# Side-chain changes in a minibinder against bacterial ribonuclease P protein

Target, the protein component of bacterial ribonuclease P: MVASAPLLKRRFSFRRHERLRRRKDYELAFRHGSRRHTQNFTIILRPNGLKFSRLGVTVGKKVGNAVKRNRVKRCLREFFRLHKHKLPPSHDLVIVAKKDAATLAYNDVREELAAVLVRNNCI

Starting binder: QDEEIDDDFFDSEKYYYFIIVNGKKLRFDDFADFVIEISKLIEANISFEAYISSDPNGKIPVGFFFYNQ

Here is the predicted structure of the unmutated complex.
């Protein structure tokens, strides 16, 4: 059995430096970012000048209780983790979940986001 | 200062969100709705001011001052 899992984990990781965590960076994205919309998400993209992209997630209270909101956050982080190499490079990405986002299974989230974020929707 | 925040910061029950359009102050209790409305105003090229307050009447702004020139 060949143990190549460490290489796959690093390629598909979601590291602390890949999180959008500073208030100023959220403000810059909200103020100056380009916007894309889907049925269940508003997506904001802003070039960041770094060698990697970063993800910020925002899940509103209308989505549901903490369990439902945390599930949506996990789906968005999983999407970024798995597909970040196919997303716009060197961008801050903020994904805002709308009220019905918790009704989606992960594959529905992936398809909806890929339609606006991945060239040719090839994931 | 460059404060670190987590993605739960915007879900705090302590904050109220305000958008001023043509002198009218609109209050939002939900950060996602606030951001969605700002996006609509920007895309429509409508001038606005937006801010967050810990006060339910929006008298004491505490951050996230967005405006369209």
């Amino acid at each position: 059995m060949v143990a190549s899992a460490p290489l796959l984990k690093r390629r598909f990781s979601f590291r602390r430096h890949e999180r959008l965590r500073r208030r100023k960076d959220y403000e810059l994205a909200f103020r100056h970012g380009s916007r894309r919309h889907t049925q269940n998400f508003t997506i904001i993209l802003r070039p960041n000048g770094l060698k990697f992209s970063r993800l910020g997630v925002t899940v509103g209270k209308k989505v549901g209780n903490a369990v439902k909101r945390n599930r949506v956050k996990r789906c968005l982080r999983e999407f970024f983790r798995l597909h970040k190499h196919k997303l716009p490079p060197s961008h801050d990405l903020v994904i805002v979940a709308k009220k019905d986002a918790a009704t989606l299974a992960y594959n529905d989230v992936r398809e909806e986001l890929a339609a606006v974020l991945v060239r040719n929707n090839c994931i | 200062q460059d404060e670190e925040i987590d993605d739960d910061f915007f879900d705090s029950e302590k904050y109220y969100y305000f958008i001023i359009v043509n002198g009218k102050k609109l209050r939002f209790d939900d950060f996602a709705d606030f951001v969605i409305e700002i996006s609509k105003l920007i895309e429509a090229n409508i001038s606005f001011e937006a801010y967050i307050s810990s006060d339910p009447n929006g008298k004491i702004p505490v951050g996230f001052f967005f405006y369209n020139q």

The site is rich in arginine and lysine, with exposed aromatic rings at Tyr26 and Phe30. The 69-residue binder reaches it through an acidic N-terminal loop, its first helix and its fourth strand. All structures and outcomes here come from computational prediction, and real binding may differ.

## 1. D30P, D33Y, F65L

This variant ranks far worse than the starting binder, which remains the running best. Binder Asp30 had hydrogen-bonded to the target's Lys61 backbone, Asp33 had paired with Lys62, and the Phe65 backbone had bonded to Arg31. The variant cannot be placed reliably; removing two acids beside lysines is a plausible cause.

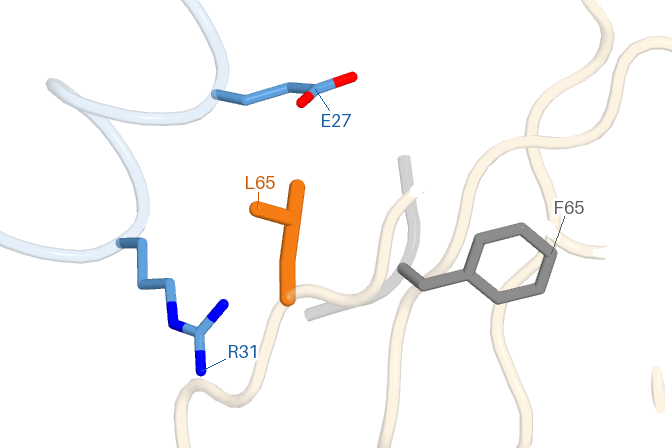
F65L near target Glu27 and Arg31, with the old side chain gray, the new one orange and target residues blue. Throughout, dashed lines are the polar contacts of just the one model drawn; the text counts only contacts that most of the models share.

## 2. D7L, F65Y

The pair ranks better and becomes the running best. In the binder's loop, Leu7 gives up a salt bridge to target Arg77, but lies against Tyr26, Gly56 and Val57 and bonds to Tyr26 through its backbone. Binder Tyr65 only grazes Glu27 and Arg31. The new hydrophobic contact may help, though neither change is tested alone.

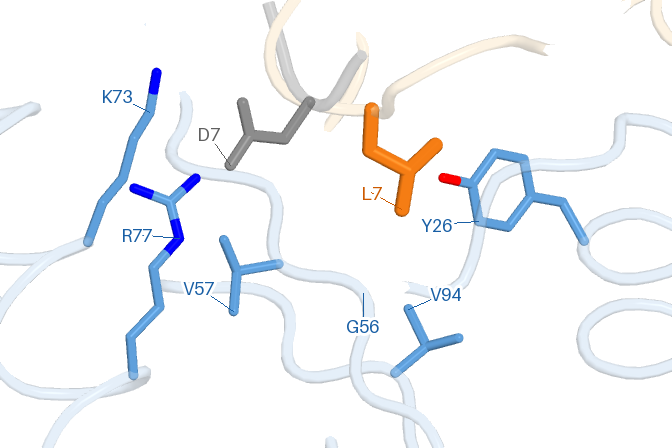
D7L among target Tyr26, Gly56, Val57 and Arg77.

## 3. D2E, E4Q, F66Y

By the model, this variant is far less likely to bind, and it is dropped. Binder Asp2 and Glu4 had formed salt bridges with target Lys24 and Arg21, while Phe66 rested on Glu27 and Phe30. No dependable pose emerges, so the lost charge cannot be separated from the longer acid or the added hydroxyl.

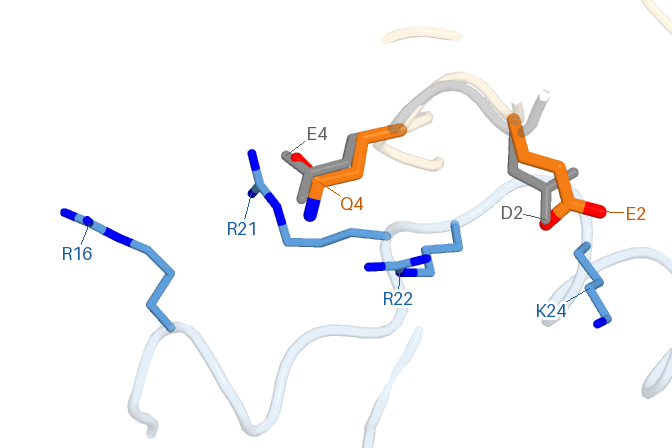
D2E and E4Q near target Arg21, Arg22 and Lys24.

## 4. I42M, Y65F

These changes rank worse and are not kept. In the binder's helix, Met42 leans on target Arg35, whereas isoleucine leaned on Arg31. Position 65 remains marginal. The binder's loop also loses the Asp2 salt bridge and the Leu7 hydrogen bond, which may contribute.

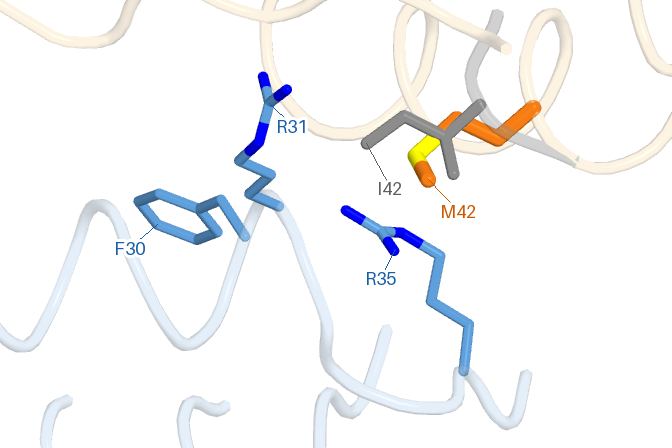
I42M beside target Phe30, Arg31 and Arg35.

## 5. I42W, Y65N

The variant ranks worse, leaving variant 2 as the running best. Binder Trp42 touches target Arg31 and Arg35 and bonds to the Arg31 backbone, while Asn65 just brushes Glu27. The added contact at 42 comes with the loss of hydrogen bonds from binder Ile5 and Leu7 to Tyr26.

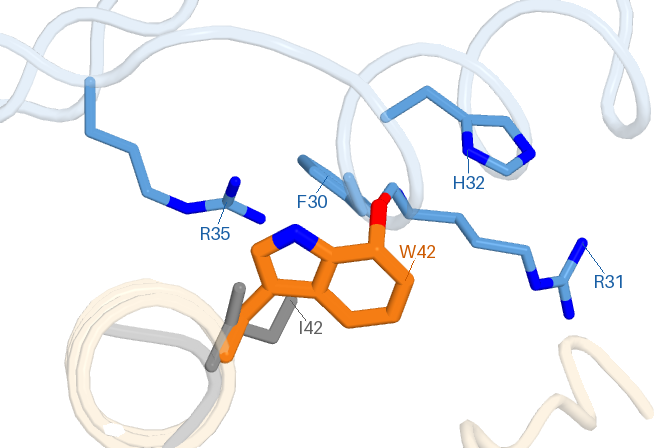
I42W beside target Arg31, His32 and Arg35.

## 6. L7D, A32Y, F64S

This combination ranks far worse and is discarded, with no trustworthy pose. Binder Leu7 had covered target Tyr26 and Val57, Ala32 sat near Thr58 and Val96, and Phe64 lay across Arg23, Tyr26 and Phe30. Stripping two hydrophobic side chains from Tyr26 could explain the drop, as could crowding at 32.

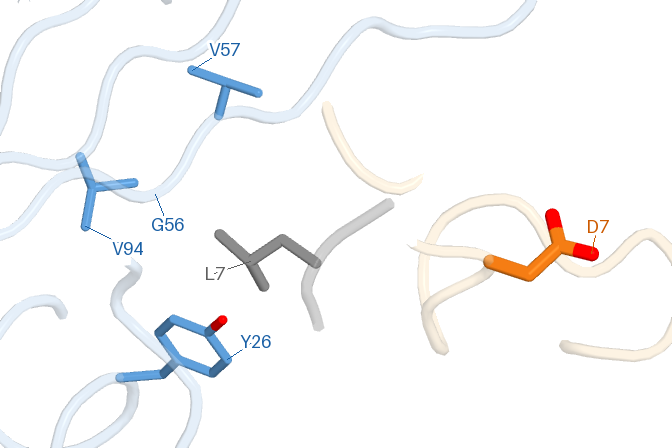
L7D, overlaid on the earlier pose, with target Tyr26, Gly56 and Val57.

## 7. F31V, F34W, I38T

The model finds this variant more likely to bind, making it the running best. In the binder's helix, Val31 keeps target Thr58 but releases Phe30. Trp34 reaches Phe30, where phenylalanine had no stable contact, and Thr38 stays at the edge of Arg35. Binder Phe10 also gains Phe30 and Thr58, suggesting that the smaller residue at 31 lets other rings settle in. The loop contacts lost in variant 5 disappear here too, so their loss alone is unlikely to explain that result.

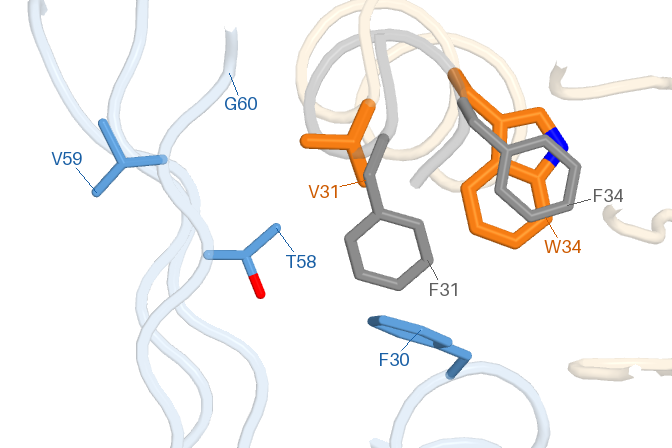
F31V and F34W near target Phe30 and Thr58.

## 8. D30W, T38E, F66V

The result ranks far worse, and variant 7 stays. Binder Asp30 had bonded to the backbone of target Lys61 and Lys62, Thr38 was close to Arg35, and Phe66 covered Phe30 and Arg31. The complex is now too uncertain to read. Tryptophan cannot accept hydrogen bonds as aspartate does, and valine offers less surface than phenylalanine; either could matter.

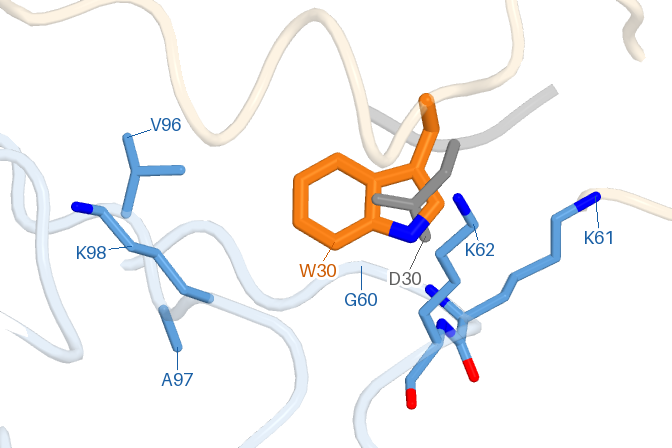
D30W, overlaid on the earlier pose, with target Gly60, Lys61 and Lys62.

## 9. G63D

This single change ranks better and is carried forward. Glycine, in the binder's fourth strand, scarcely met target Arg23 and Glu27; Asp63 bonds to Arg23 through its backbone. Binder Val35 and Thr38 also gain hydrogen bonds to Arg35, although some helix packing is lost. No salt bridge appears at 63, so the benefit may come from replacing a flexible glycine.

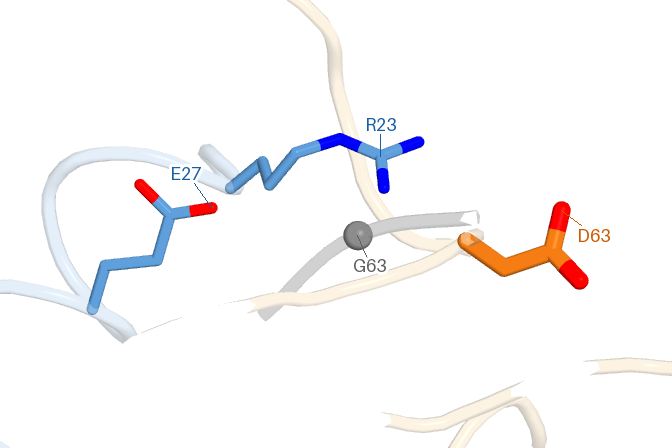
G63D beside target Arg23 and Glu27.

## 10. L7D, D11A, Y65F

Together these rank better, giving a new running best. Binder Leu7 had drifted to only slight contact with the target; Asp7 forms salt bridges with Arg19 and Arg77 and a backbone bond to Lys73. Ala11 trades salt bridges with Arg69 and Lys73 for packing on Gly60 and Arg69, and the Phe65 backbone bonds to Glu27. An acid seems to suit position 7 in this pose, but the credit cannot be divided.

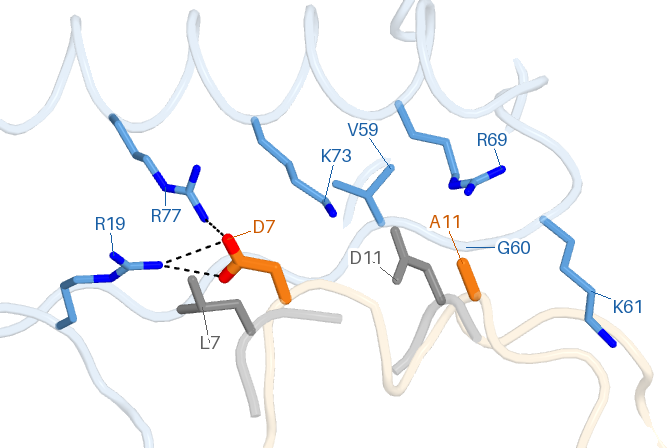
D11A and L7D near target Arg19, Gly60, Arg69, Lys73 and Arg77.

## 11. A32Y, I36M, D63L

Predicted binding is far less likely, and the changes are set aside. Binder Ala32 had skimmed target Val96, Ala97 and Lys98, Ile36 rested on Lys98, and Asp63 bonded to Arg23. Without a reliable pose, the contacts cannot identify the cause.

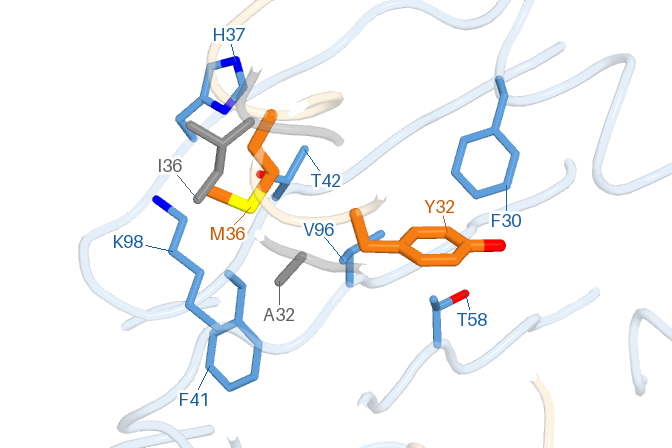
I36M and A32Y, overlaid on the earlier pose, with target Thr42, Val96 and Lys98.

## 12. F66D

Alone, this change ranks far worse and is not kept. Binder Phe66 packed against target Phe30 and Arg31, whereas aspartate holds no lasting contact. New hydrogen bonds from neighboring Tyr67 do not compensate. Even beside an arginine, this position appears to need a broad nonpolar face more than a negative charge.

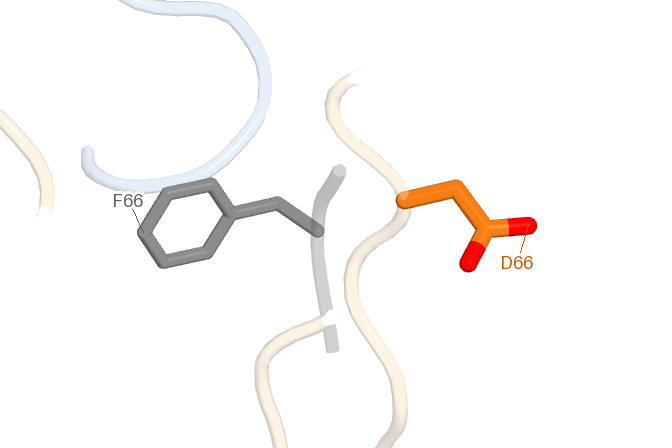
F66D, with the old binder overlaid on the new pose and no target residue near enough to draw.

## 13. A50G, F64S

The pair ranks far worse, so variant 10 remains the running best. Binder position 50 has no stable target contact before or after. Phe64 spanned target Arg23, Tyr26, Glu27 and Phe30, but serine only grazes Arg31. The binder shifts, and its Asp2 and Glu3 lose their salt bridges. The missing ring is the likelier cause, although glycine could also loosen the binder's third strand.

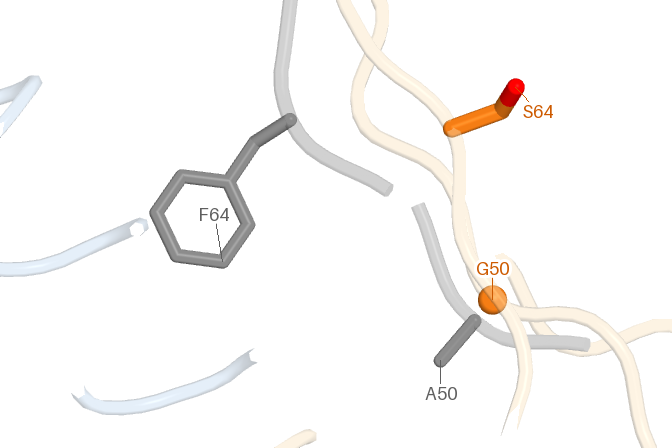
F64S and A50G, with the old binder overlaid on the new pose and no target residue near enough to draw.

## 14. A32Y

The ranking is about the same, and the change is not adopted. Binder Tyr32 packs against target Val96, Ala97 and Lys98, which alanine hardly reached. Meanwhile binder Ile36 loses Lys98 and Ile42 loses Arg35, so gains and losses may cancel.

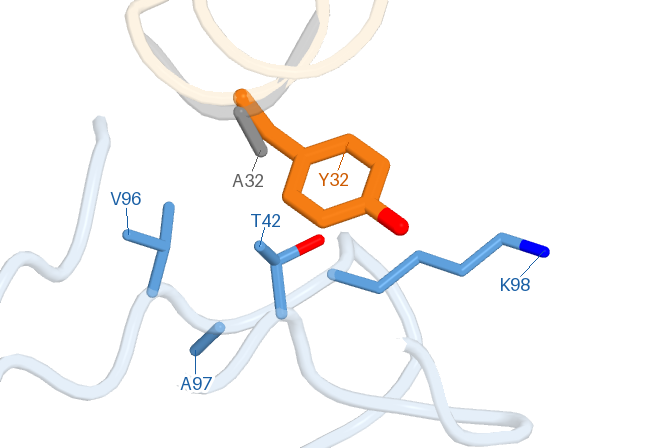
A32Y beside target Val96, Ala97 and Lys98.

## 15. A32Y, I42M, D63L

This variant ranks far worse and is dropped, with no convincing pose. The replaced binder residues had lain near target Val96 (Ala32), on Arg35 (Ile42) and against Arg23 (Asp63). Since A32Y alone is tolerated, the cause lies in the other changes or in the combination.

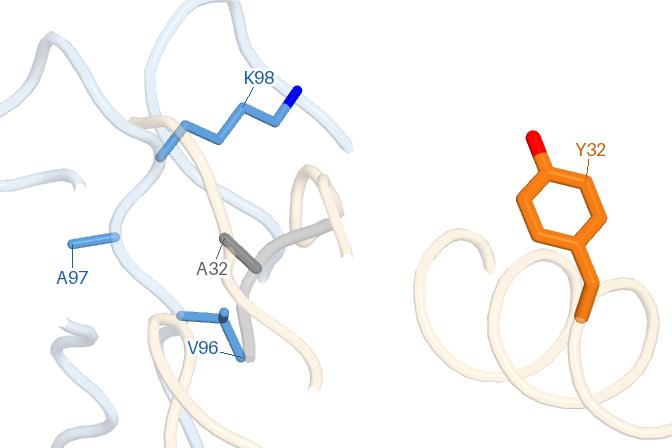
A32Y, overlaid on the earlier pose, with target Val96, Ala97 and Lys98.

## 16. I42M, D63L

By the model, this pair is about as likely to bind as the running best, which stays. Binder Met42 keeps the contact with target Arg35. Leu63 loses the bond to Arg23, while the Phe64 backbone gains one to Glu27. Aspartate therefore seems dispensable at 63. Variant 15 apparently suffers from combining separately tolerated changes, and it shares A32Y and D63L with variant 11; the contacts do not show why they would conflict.

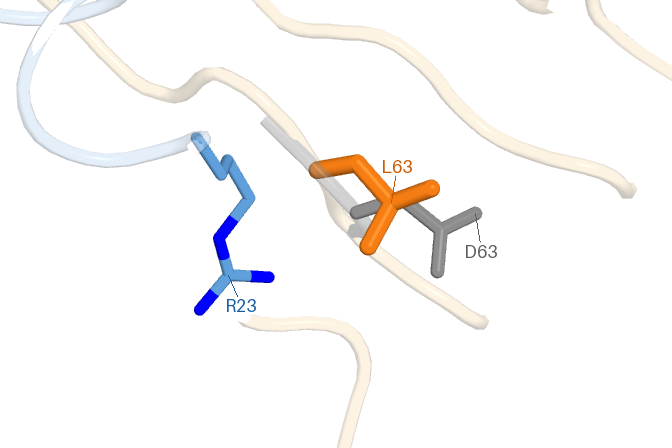
D63L beside target Arg23.

## Final design and what the target favors

Variant 10 is the best overall. It ranks far better than the start and has a confidently predicted interface. It carries D11A, F31V, F34W, I38T and G63D, with positions 7 and 65 back at their original residues.

Final binder: QDEEIDDDFFASEKYYYFIIVNGKKLRFDDVADWVIETSKLIEANISFEAYISSDPNGKIPVDFFFYNQ

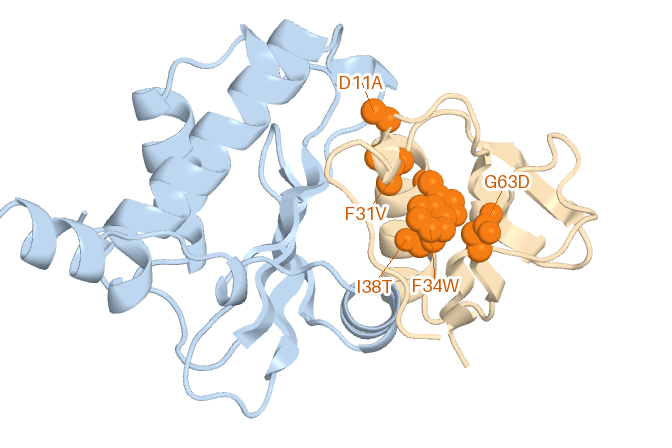
The final complex, with the target pale blue, the binder pale orange and side chains that differ from the start as orange spheres.

The predictions favor aromatic cover over the target's Tyr26, Phe30 and Arg31, supplied by binder Phe10, Phe64 and Phe66. The evidence is most direct at 66. Smaller aliphatic side chains complete the patch, with binder Ile5 on Tyr26, Val31 on Thr58 and Val35 on Phe30, Thr42 and Val96.

Around this patch, the predictions favor acids facing the target's basic residues. Binder positions 2 to 4 pair with Arg21, Arg22 and Arg23, and positions 7 and 8 with Arg19, Lys73 and Arg77. Binder Glu13, Asp30 and Asp33 hold Lys61 and Lys62, while the hydroxyls of Thr38 and Ser39 suit Arg35. Acid is not needed everywhere, since alanine serves at 11, and position 63 accepts aspartate or leucine.

The changes to avoid are small or charged replacements for the rings at 64 and 66, and tyrosine at 32 combined with leucine at 63. Removing Asp30 also looks risky, although it is only tested alongside other changes.